# Fitting a minibinder to a SEC-C domain-containing protein

A tryptophan presents its broad ring from a helix of our target, a SEC-C domain-containing protein from Eubacteriales. Around it lie other aromatic side chains, loop prolines and charged residues.

The target sequence: MSLYEEWKEVSDIDPTEDEKGYKELWNEYLTKETAFYEDILGKKQDVVEGTINELAEKYDVTPVMMAGFMDGISQSLKSGLDNLEELEADTQVRLEIDFEKLYYNMVGVPAQWLYELPQWDDILTAQRKRELMKASRERNTVVKKEKVGRNDPCPCGSGKKYKKCCGRNA

The starting binder, 79 residues long: GLSFKEQYKMVQEGIEKVENESDEKIDRLAKLFKDKISIKNLKEFLLIALRYYVAKGGKDPRAQFIIDVIIKVLKRLKQ

A model of the two together, with the target as the first chain:
Amino acid sequence: MSLYEEWKEVSDIDPTEDEKGYKELWNEYLTKETAFYEDILGKKQDVVEGTINELAEKYDVTPVMMAGFMDGISQSLKSGLDNLEELEADTQVRLEIDFEKLYYNMVGVPAQWLYELPQWDDILTAQRKRELMKASRERNTVVKKEKVGRNDPCPCGSGKKYKKCCGRNA
Amino acid sequence: GLSFKEQYKMVQEGIEKVENESDEKIDRLAKLFKDKISIKNLKEFLLIALRYYVAKGGKDPRAQFIIDVIIKVLKRLKQ
């Protein structure tokens, strides 16, 4: 079982069945994840590298939890992160962070506890943050504002007419 | 219908505006959400909101109240 698969298994807690376990896991994860991003943003560190073990030790988490962080940042890298499911404790990673993608994706989740971090203020201007927020919040509606005919196939790929799928005025 | 982001905003505002966690208020809130949002999407949005309030933890005096509201709504979805 890979680190990523193990992360998916241990983090799959139903809070209605185990509220205490859910809160314990996610309180630890979110606290450590916040510290991870506070460090990266505070240093304006656009390259993070090391083995999974080295990064886990640096940020005081397990290798399994670090695989969770790799998943969380994977779409916010300049080149992406290949082979997420193949990560092992001794795997070397090099994360080239695209800070605009990172902010955009944090808004898209939404991860309000991350995109509101004060360390962003020295990376992005207030105007640029507003632009990225608007773009992220509207990214699924841009197709609807383009001239898609009501009877055209829906751009989501459902095979339904636009008016019966993603079309507005429901 | 509502876009994915409009649905999340509706859920977030609904759980933050509830006056108390009585069964009546929770049932009404759950019904309001289910009328506009699929069960799958609603569960996802509630879990995202739950993580937000867990992250805000002990410095938000309403955090535990909102966590309790979210969990009570989630329980209604398991019928």
């Amino acid at each position: 079982m890979s680190l990523y698969e193990e992360w998916k298994e241990v983090s799959d807690i139903d809070p209605t069945e185990d509220e205490k376990g859910y809160k314990e896991l996610w309180n630890e994860y979110l606290t450590k994840e916040t510290a991870f991003y506070e460090d990266i943003l505070g240093k304006k560190q656009d390259v993070v590298e090391g083995t999974i073990n080295e990064l886990a030790e640096k940020y005081d988490v397990t290798p399994v939890m670090m695989a969770g962080f790799m998943d969380g940042i994977s779409q916010s890298l300049k080149s992406g992160l290949d082979n997420l499911e193949e990560l092992e404790a001794d795997t070397q990673v090099r994360l080239e962070i695209d800070f605009e993608k990172l902010y955009y994706n944090m808004v898209g989740v939404p991860a309000q506890w991350l995109y509101e971090l004060p360390q962003w203020d020295d990376i992005l201007t207030a105007q640029r943050k507003r632009e990225l927020m608007k773009a992220s919040r509207e990214r699924n509606t841009v197709v609807k504002k383009e001239k898609v005919g009501r009877n055209d196939p829906c751009p989501c790929g459902s095979g339904k007419k636009y008016k019966k799928c993603c079309g507005r005025n429901a | 219908g509502l876009s994915f982001k409009e649905q999340y905003k509706m859920v977030q505002e609904g759980i933050e505006k509830v006056e108390n966690e009585s069964d009546e208020k929770i049932d009404r809130l759950a019904k309001l959400f289910k009328d506009k949002i699929s069960i799958k999407n609603l569960k996802e949005f509630l879990l995202i909101a739950l993580r937000y309030y867990v992250a805000k933890g002990g410095k938000d005096p309403r955090a535990q109240f909102i966590i309790d509201v979210i969990i009570k709504v989630l329980k209604r979805l398991k019928q």

Every structure and outcome here is computed, and none comes from an experiment.

The binder lays helix 3 across target W26, Y22, L30 and W113. Helix 4 runs beside the target's acidic stretch from D14 to E19, and helix 1 reaches target P110 and R137. Each candidate makes several binder replacements at once and is compared with the baseline, the best design so far. Its replacements carry forward only if it improves on that baseline.

## Helices 3 and 4

Gain, loss or no change from Y52->M/Q64->K/D68->R? A predicted loss. Methionine still lies against target Q112 and W113, but K64 gives up glutamine's hydrogen bond to target K23. R68 removes a like-charge pairing with target E19 without forming a salt bridge, and the binder shifts.

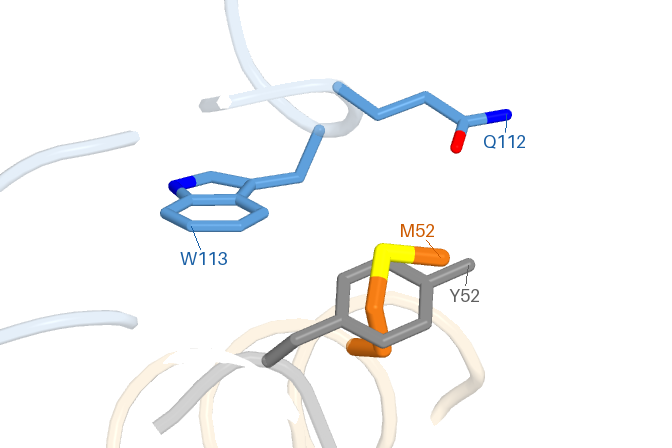
Y52->M beside target Q112 and W113, with the old side chain gray, the new one orange and target residues blue. These views use one predicted model apiece and draw its polar contacts as dashes; only those that persist from model to model count as bonds in the text.

Does K5->Q/L50->I/L74->S make the binder stickier? No, it is predicted to be less sticky. Isoleucine keeps leucine's partners, target P15 and Y22, but Q5 loses target R137. The binder moves, breaking contacts with target Q112 and L30. Keeping a residue's own partners does not guarantee keeping the rest of the fit.

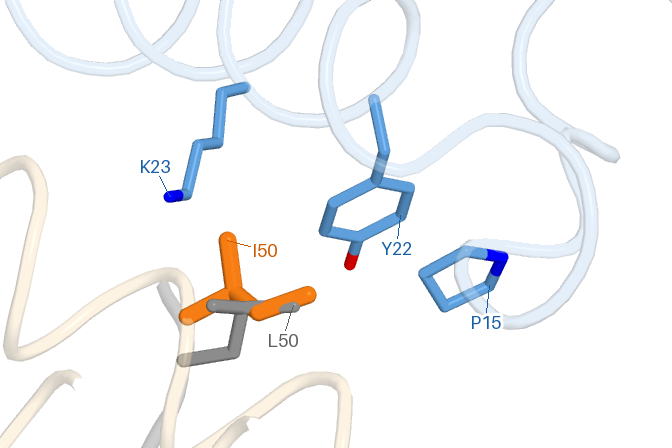
L50->I with target P15, Y22 and K23.

How does E6->D/I67->Y/I71->V affect complex formation? It is predicted to be disfavoured. Tyrosine adds contact with target E19 and K23, V71 trades target E19 for T16, and D6 only grazes target K144. The binder shifts and I48 leaves target P110, which may offset the added contact.

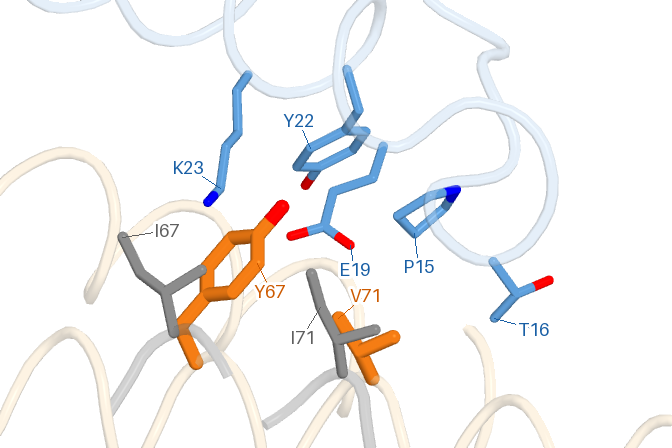
I67->Y and I71->V near target T16, E19 and K23.

## The patch around target W26

Does Y8->R/R51->K/V54->I cost us any binding? No, it gains predicted binding and becomes the baseline. Valine touched target W26 and N27, whereas isoleucine, one carbon larger, also reaches Y22, K23 and L30. K51 keeps target W26, adds L30 and hydrogen-bonds to Y22. This fuller coverage plausibly outweighs position 8 losing target P110 and Q64 losing its hydrogen bond, though no replacement is tested alone.

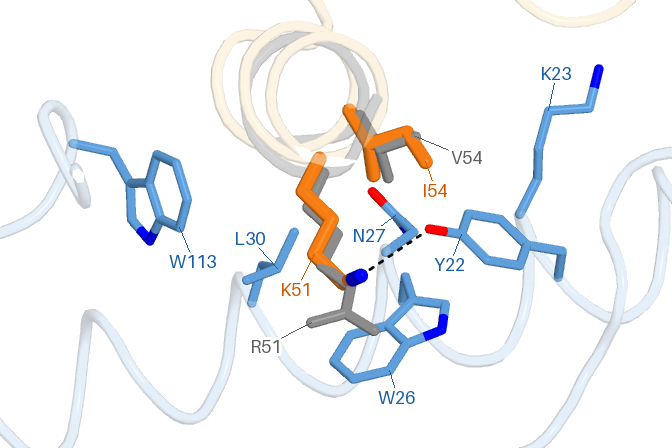
V54->I and R51->K among target Y22, K23, W26, N27 and L30.

Gain, loss or no change from K51->Y/L74->Y/K78->L? A large predicted loss. Y51 moves to target W113, abandoning lysine's hydrogen bond and its hold on W26 and L30. Leucine cannot replace K78's salt bridges to target D14 and E17 or its hydrogen bond to T16. Y74 settles against target P15 and T16, apparently too little compensation in the shifted complex.

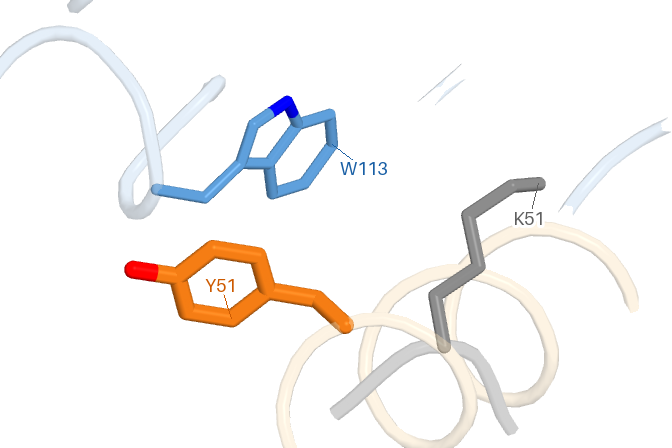
K51->Y near target W113, with the old binder laid onto the new pose.

Does I54->T/A55->V/I67->R make the binder stickier? No, the model finds it less sticky. Smaller, more polar threonine keeps only target W26 and N27. V55 finds no partners beyond alanine's, and R67 puts a positive charge beside target K23. Reduced coverage and repulsion could both contribute.

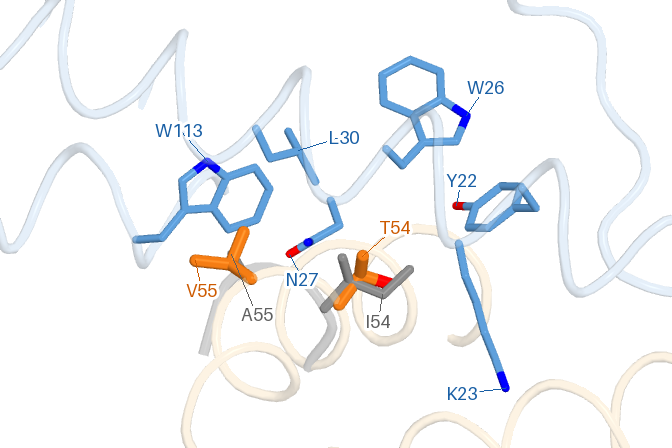
I54->T and A55->V facing target W26, N27, L30 and W113.

What does Y52->H/I54->D/I71->N do to complex formation? It is predicted to be strongly disfavoured. The model cannot place the binder reliably, so there are no new contacts to read. Burying aspartate where isoleucine covered target W26 would strip water from a charge, one likely penalty.

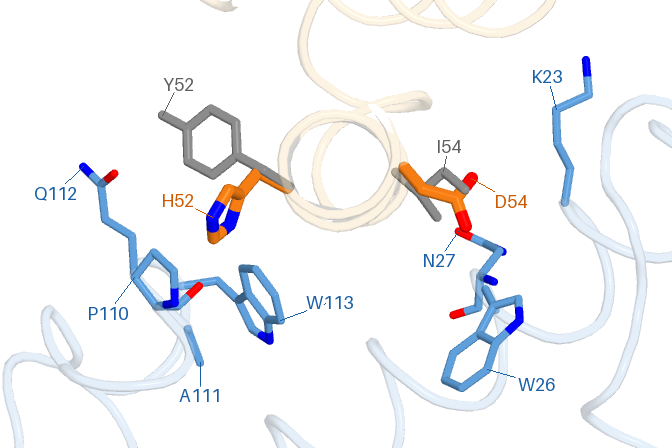
I54->D and Y52->H near target W26, Q112 and W113, with the variant laid onto the earlier design's pose.

Does K51->R/I54->F/L74->E cost us any binding? Yes, much predicted binding is lost, and again no dependable arrangement emerges. The starting design accommodated R51, so suspicion falls more on the other replacements. Phenylalanine may be too bulky for isoleucine's place, and E74 brings negative charge toward an acidic target loop.

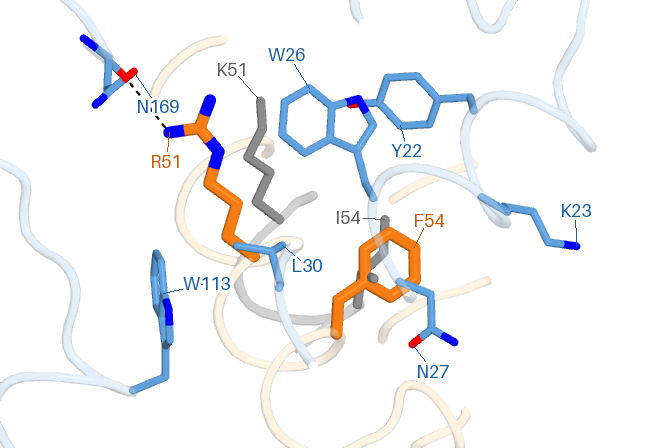
I54->F and K51->R with target Y22, W26, L30 and W113.

Gain, loss or no change from L50->M/K51->D/Q64->E? A large computed loss. M50 leaves target P15 and Y22 for K23. Short, acidic D51 touches target L30 and W113 but loses W26 and the hydrogen bond to Y22. As the binder shifts, I54 also loses both of those target rings.

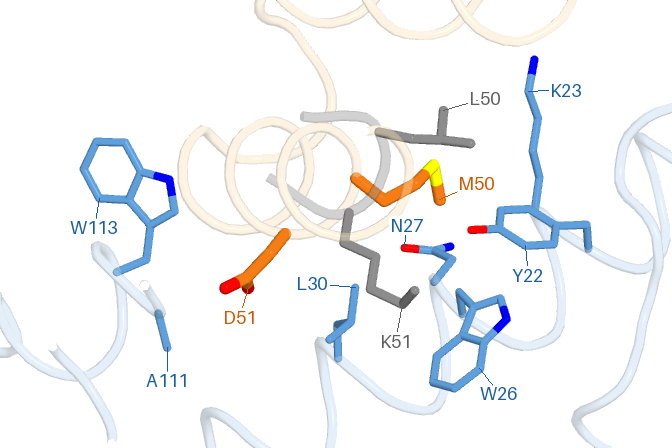
K51->D and L50->M near target Y22, K23, W26, L30 and W113.

## The flanking helices

Does R28->K/Q64->E/I67->A make the binder stickier? No, it is predicted to be about equally sticky, and the baseline stays. Position 28, on helix 2, has no lasting target contact, and Q64 and I67 only brushed target K23. Since E64 is tolerated here, the previous loss probably arose at positions 50 or 51.

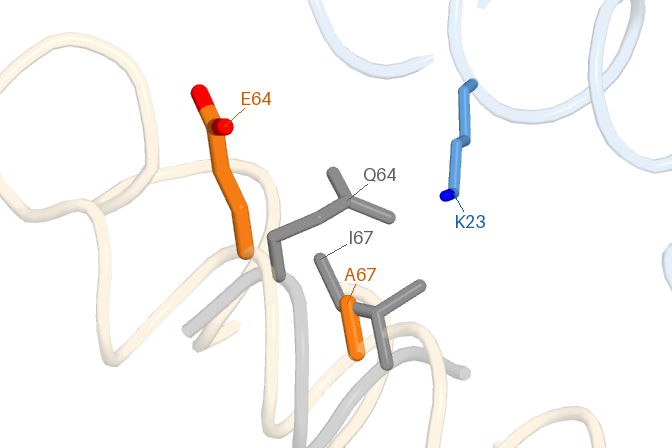
I67->A and Q64->E beside target K23.

How does K5->E/Q12->K/K56->M affect complex formation? It is predicted to be favoured, and this candidate becomes the baseline. K5 had no stable partner, while E5 rests against target R137 and hydrogen-bonds to N140. An acid should suit this basic neighbourhood, even with binder R8 now close to target R137. K12 only skims target Q112 and M56 makes no lasting contact, so E5 is the likeliest contributor, though unproven.

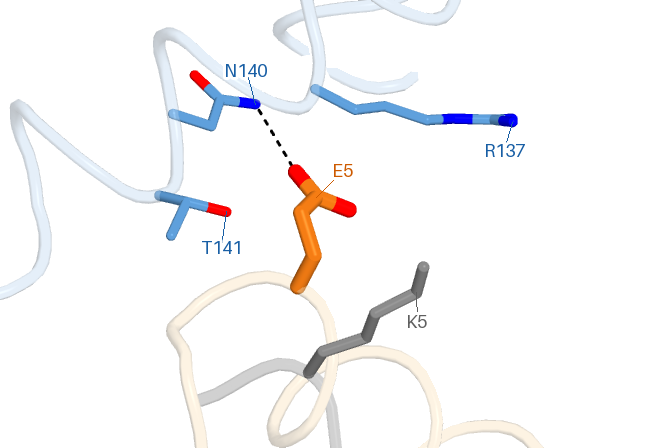
K5->E with target R137, N140 and T141.

Does F4->D/Y52->L/L74->Q cost us any binding? Yes, predicted binding falls. The baseline's F4 lies against target N140 and K144, and aspartate holds neither. L52 keeps target W113 but loses Q112, while position 74 stays marginal. The binder shifts, pulling E5 from target R137 and R8 from P110, a contact the baseline had recovered.

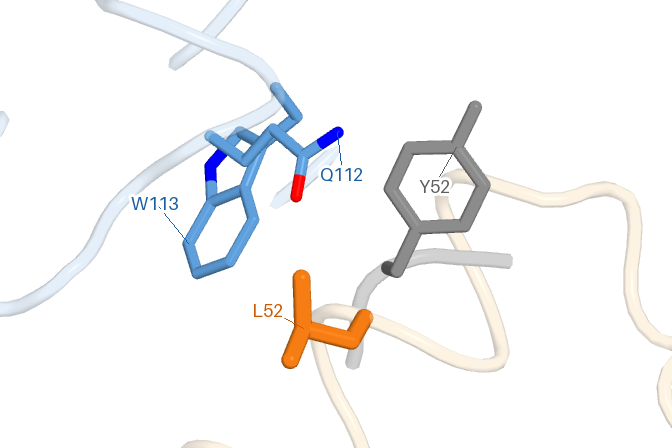
Y52->L beside target Q112 and W113.

Gain, loss or no change from E5->Q/I54->Q/L74->M? A large predicted loss. Q54 exchanges isoleucine's broad coverage for a hydrogen bond to the backbone of target K23, probably a poor trade on so hydrophobic a patch. Neutral Q5 only grazes target R137 and N140. M74 gains contact with target P15, but binder L47 loses it as the pose changes.

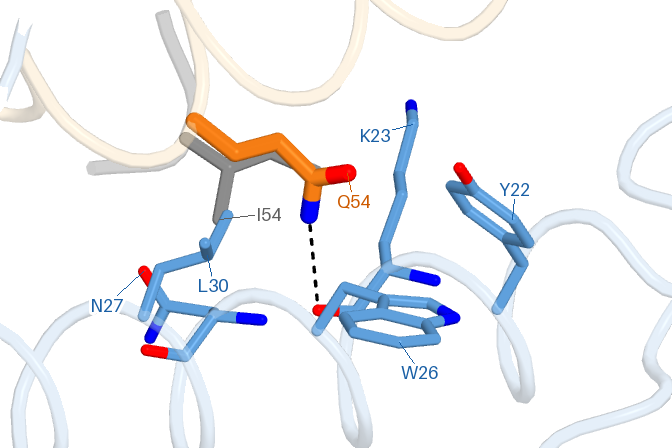
I54->Q among target Y22, K23, W26, N27 and L30.

Does E5->W/I48->M/K78->Y make the binder stickier? No, it is expected to be less sticky. Tryptophan still meets target R137 but lacks glutamate's hydrogen bond to N140. M48 loses target P110, and Y78 keeps T16 without the salt bridges to D14 and E17. At both flanks, ring contact seems a weak substitute for polar pairing.

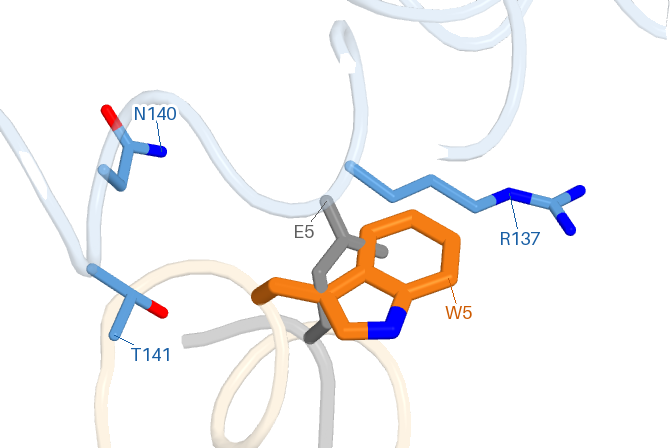
E5->W with target R137, N140 and T141.

## Helix 3 and its neighbours

What does R8->H/L47->F/Y52->I do to complex formation? It is predicted to be strongly disfavoured. H8 loses target P110, I52 loses Q112 and W113, and F47 moves from target P15 to W26. In the shifted complex, binder F4 and E5 also lose contacts, suggesting that helix 1 depends on how helix 3 sits.

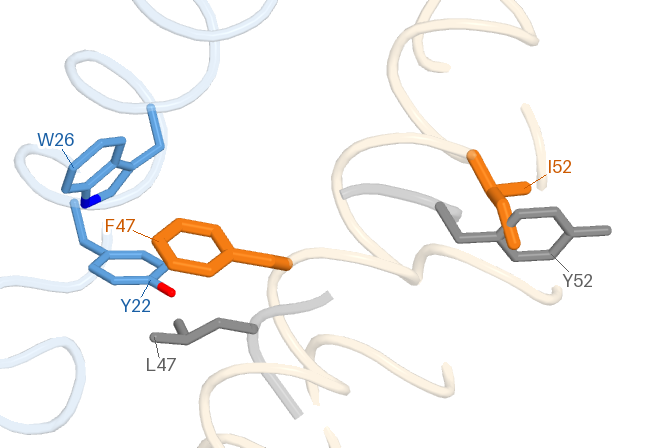
L47->F and Y52->I with target Y22 and W26, the old binder laid onto the new pose.

Does F4->I/R8->K/A55->I cost us any binding? Yes, a great deal in the prediction. I4 loses target N140 and K144, and K8 hardly reaches P110. I55 touches target L30 and W113 just as alanine did, so its extra bulk may simply push the binder aside. Binder L47 and I48 both leave their proline partners.

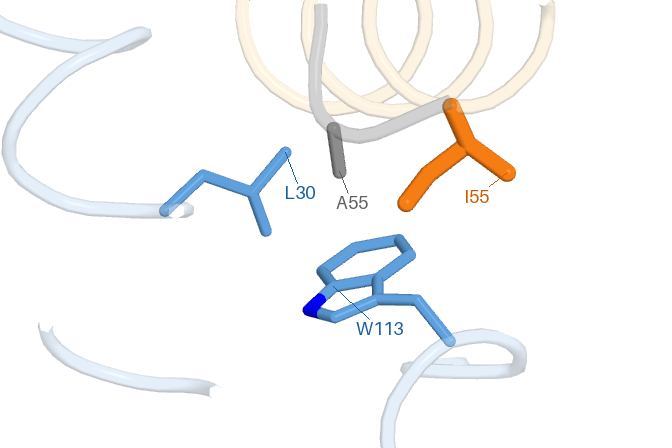
A55->I against target L30 and W113.

Gain, loss or no change from F4->D/L50->F/L74->W? A large predicted loss. F50 trades target P15 for K23 and W26 while keeping Y22, and W74 covers target P15 and T16. Binder K43 even gains a salt bridge to target D12. Yet the binder moves, and D4, E5 and R8 all lose their positions' contacts, which probably outweighs those gains.

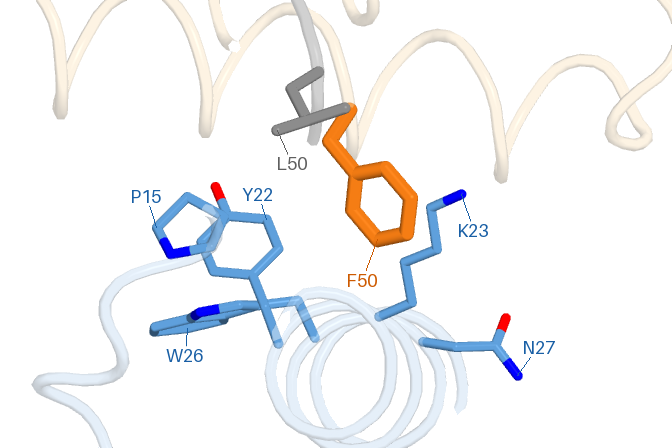
L50->F among target P15, Y22, K23, W26 and N27.

## The whole interface

The best design combines Y8->R/R51->K/V54->I with K5->E/Q12->K/K56->M. Its predicted binding is far better than the start's, and its interface is modelled with confidence.

The final sequence: GLSFEEQRKMVKEGIEKVENESDEKIDRLAKLFKDKISIKNLKEFLLIALKYYIAMGGKDPRAQFIIDVIIKVLKRLKQ

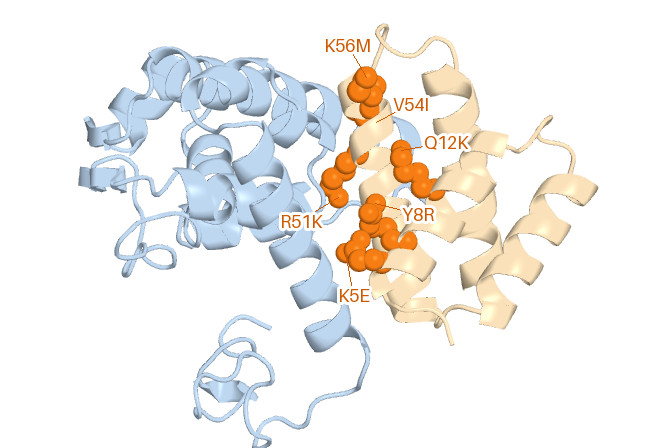
The whole final complex, with the target pale blue, the binder pale orange and side chains that differ from the start as orange spheres.

The predictions favour a closely fitted helix 3, although grouped replacements leave each position's role an inference. Binder position 54 suits a medium, branched hydrophobe, with isoleucine covering target W26 and its neighbours. Lysine at 51 offers both a carbon chain for that patch and a hydrogen bond to target Y22. Tyrosine suits 52, against target Q112 and W113, and small alanine suits 55. Binder L47, L50 and I48 hold the target's loop prolines.

At the flanks, the predictions favour complementary charge: binder K78 toward target D14 and E17, and binder E5 and E44 toward target R137 and K144, with aromatic F4 alongside. Binder positions 28, 64 and 67 appear to tolerate some change. Every candidate replacing L74 loses ground, which its faint target contacts do not explain.

The models argue against polar or oversized side chains at 54, extra bulk at 55, removing the charge at 78, and new local contacts that come at the price of moving the whole binder.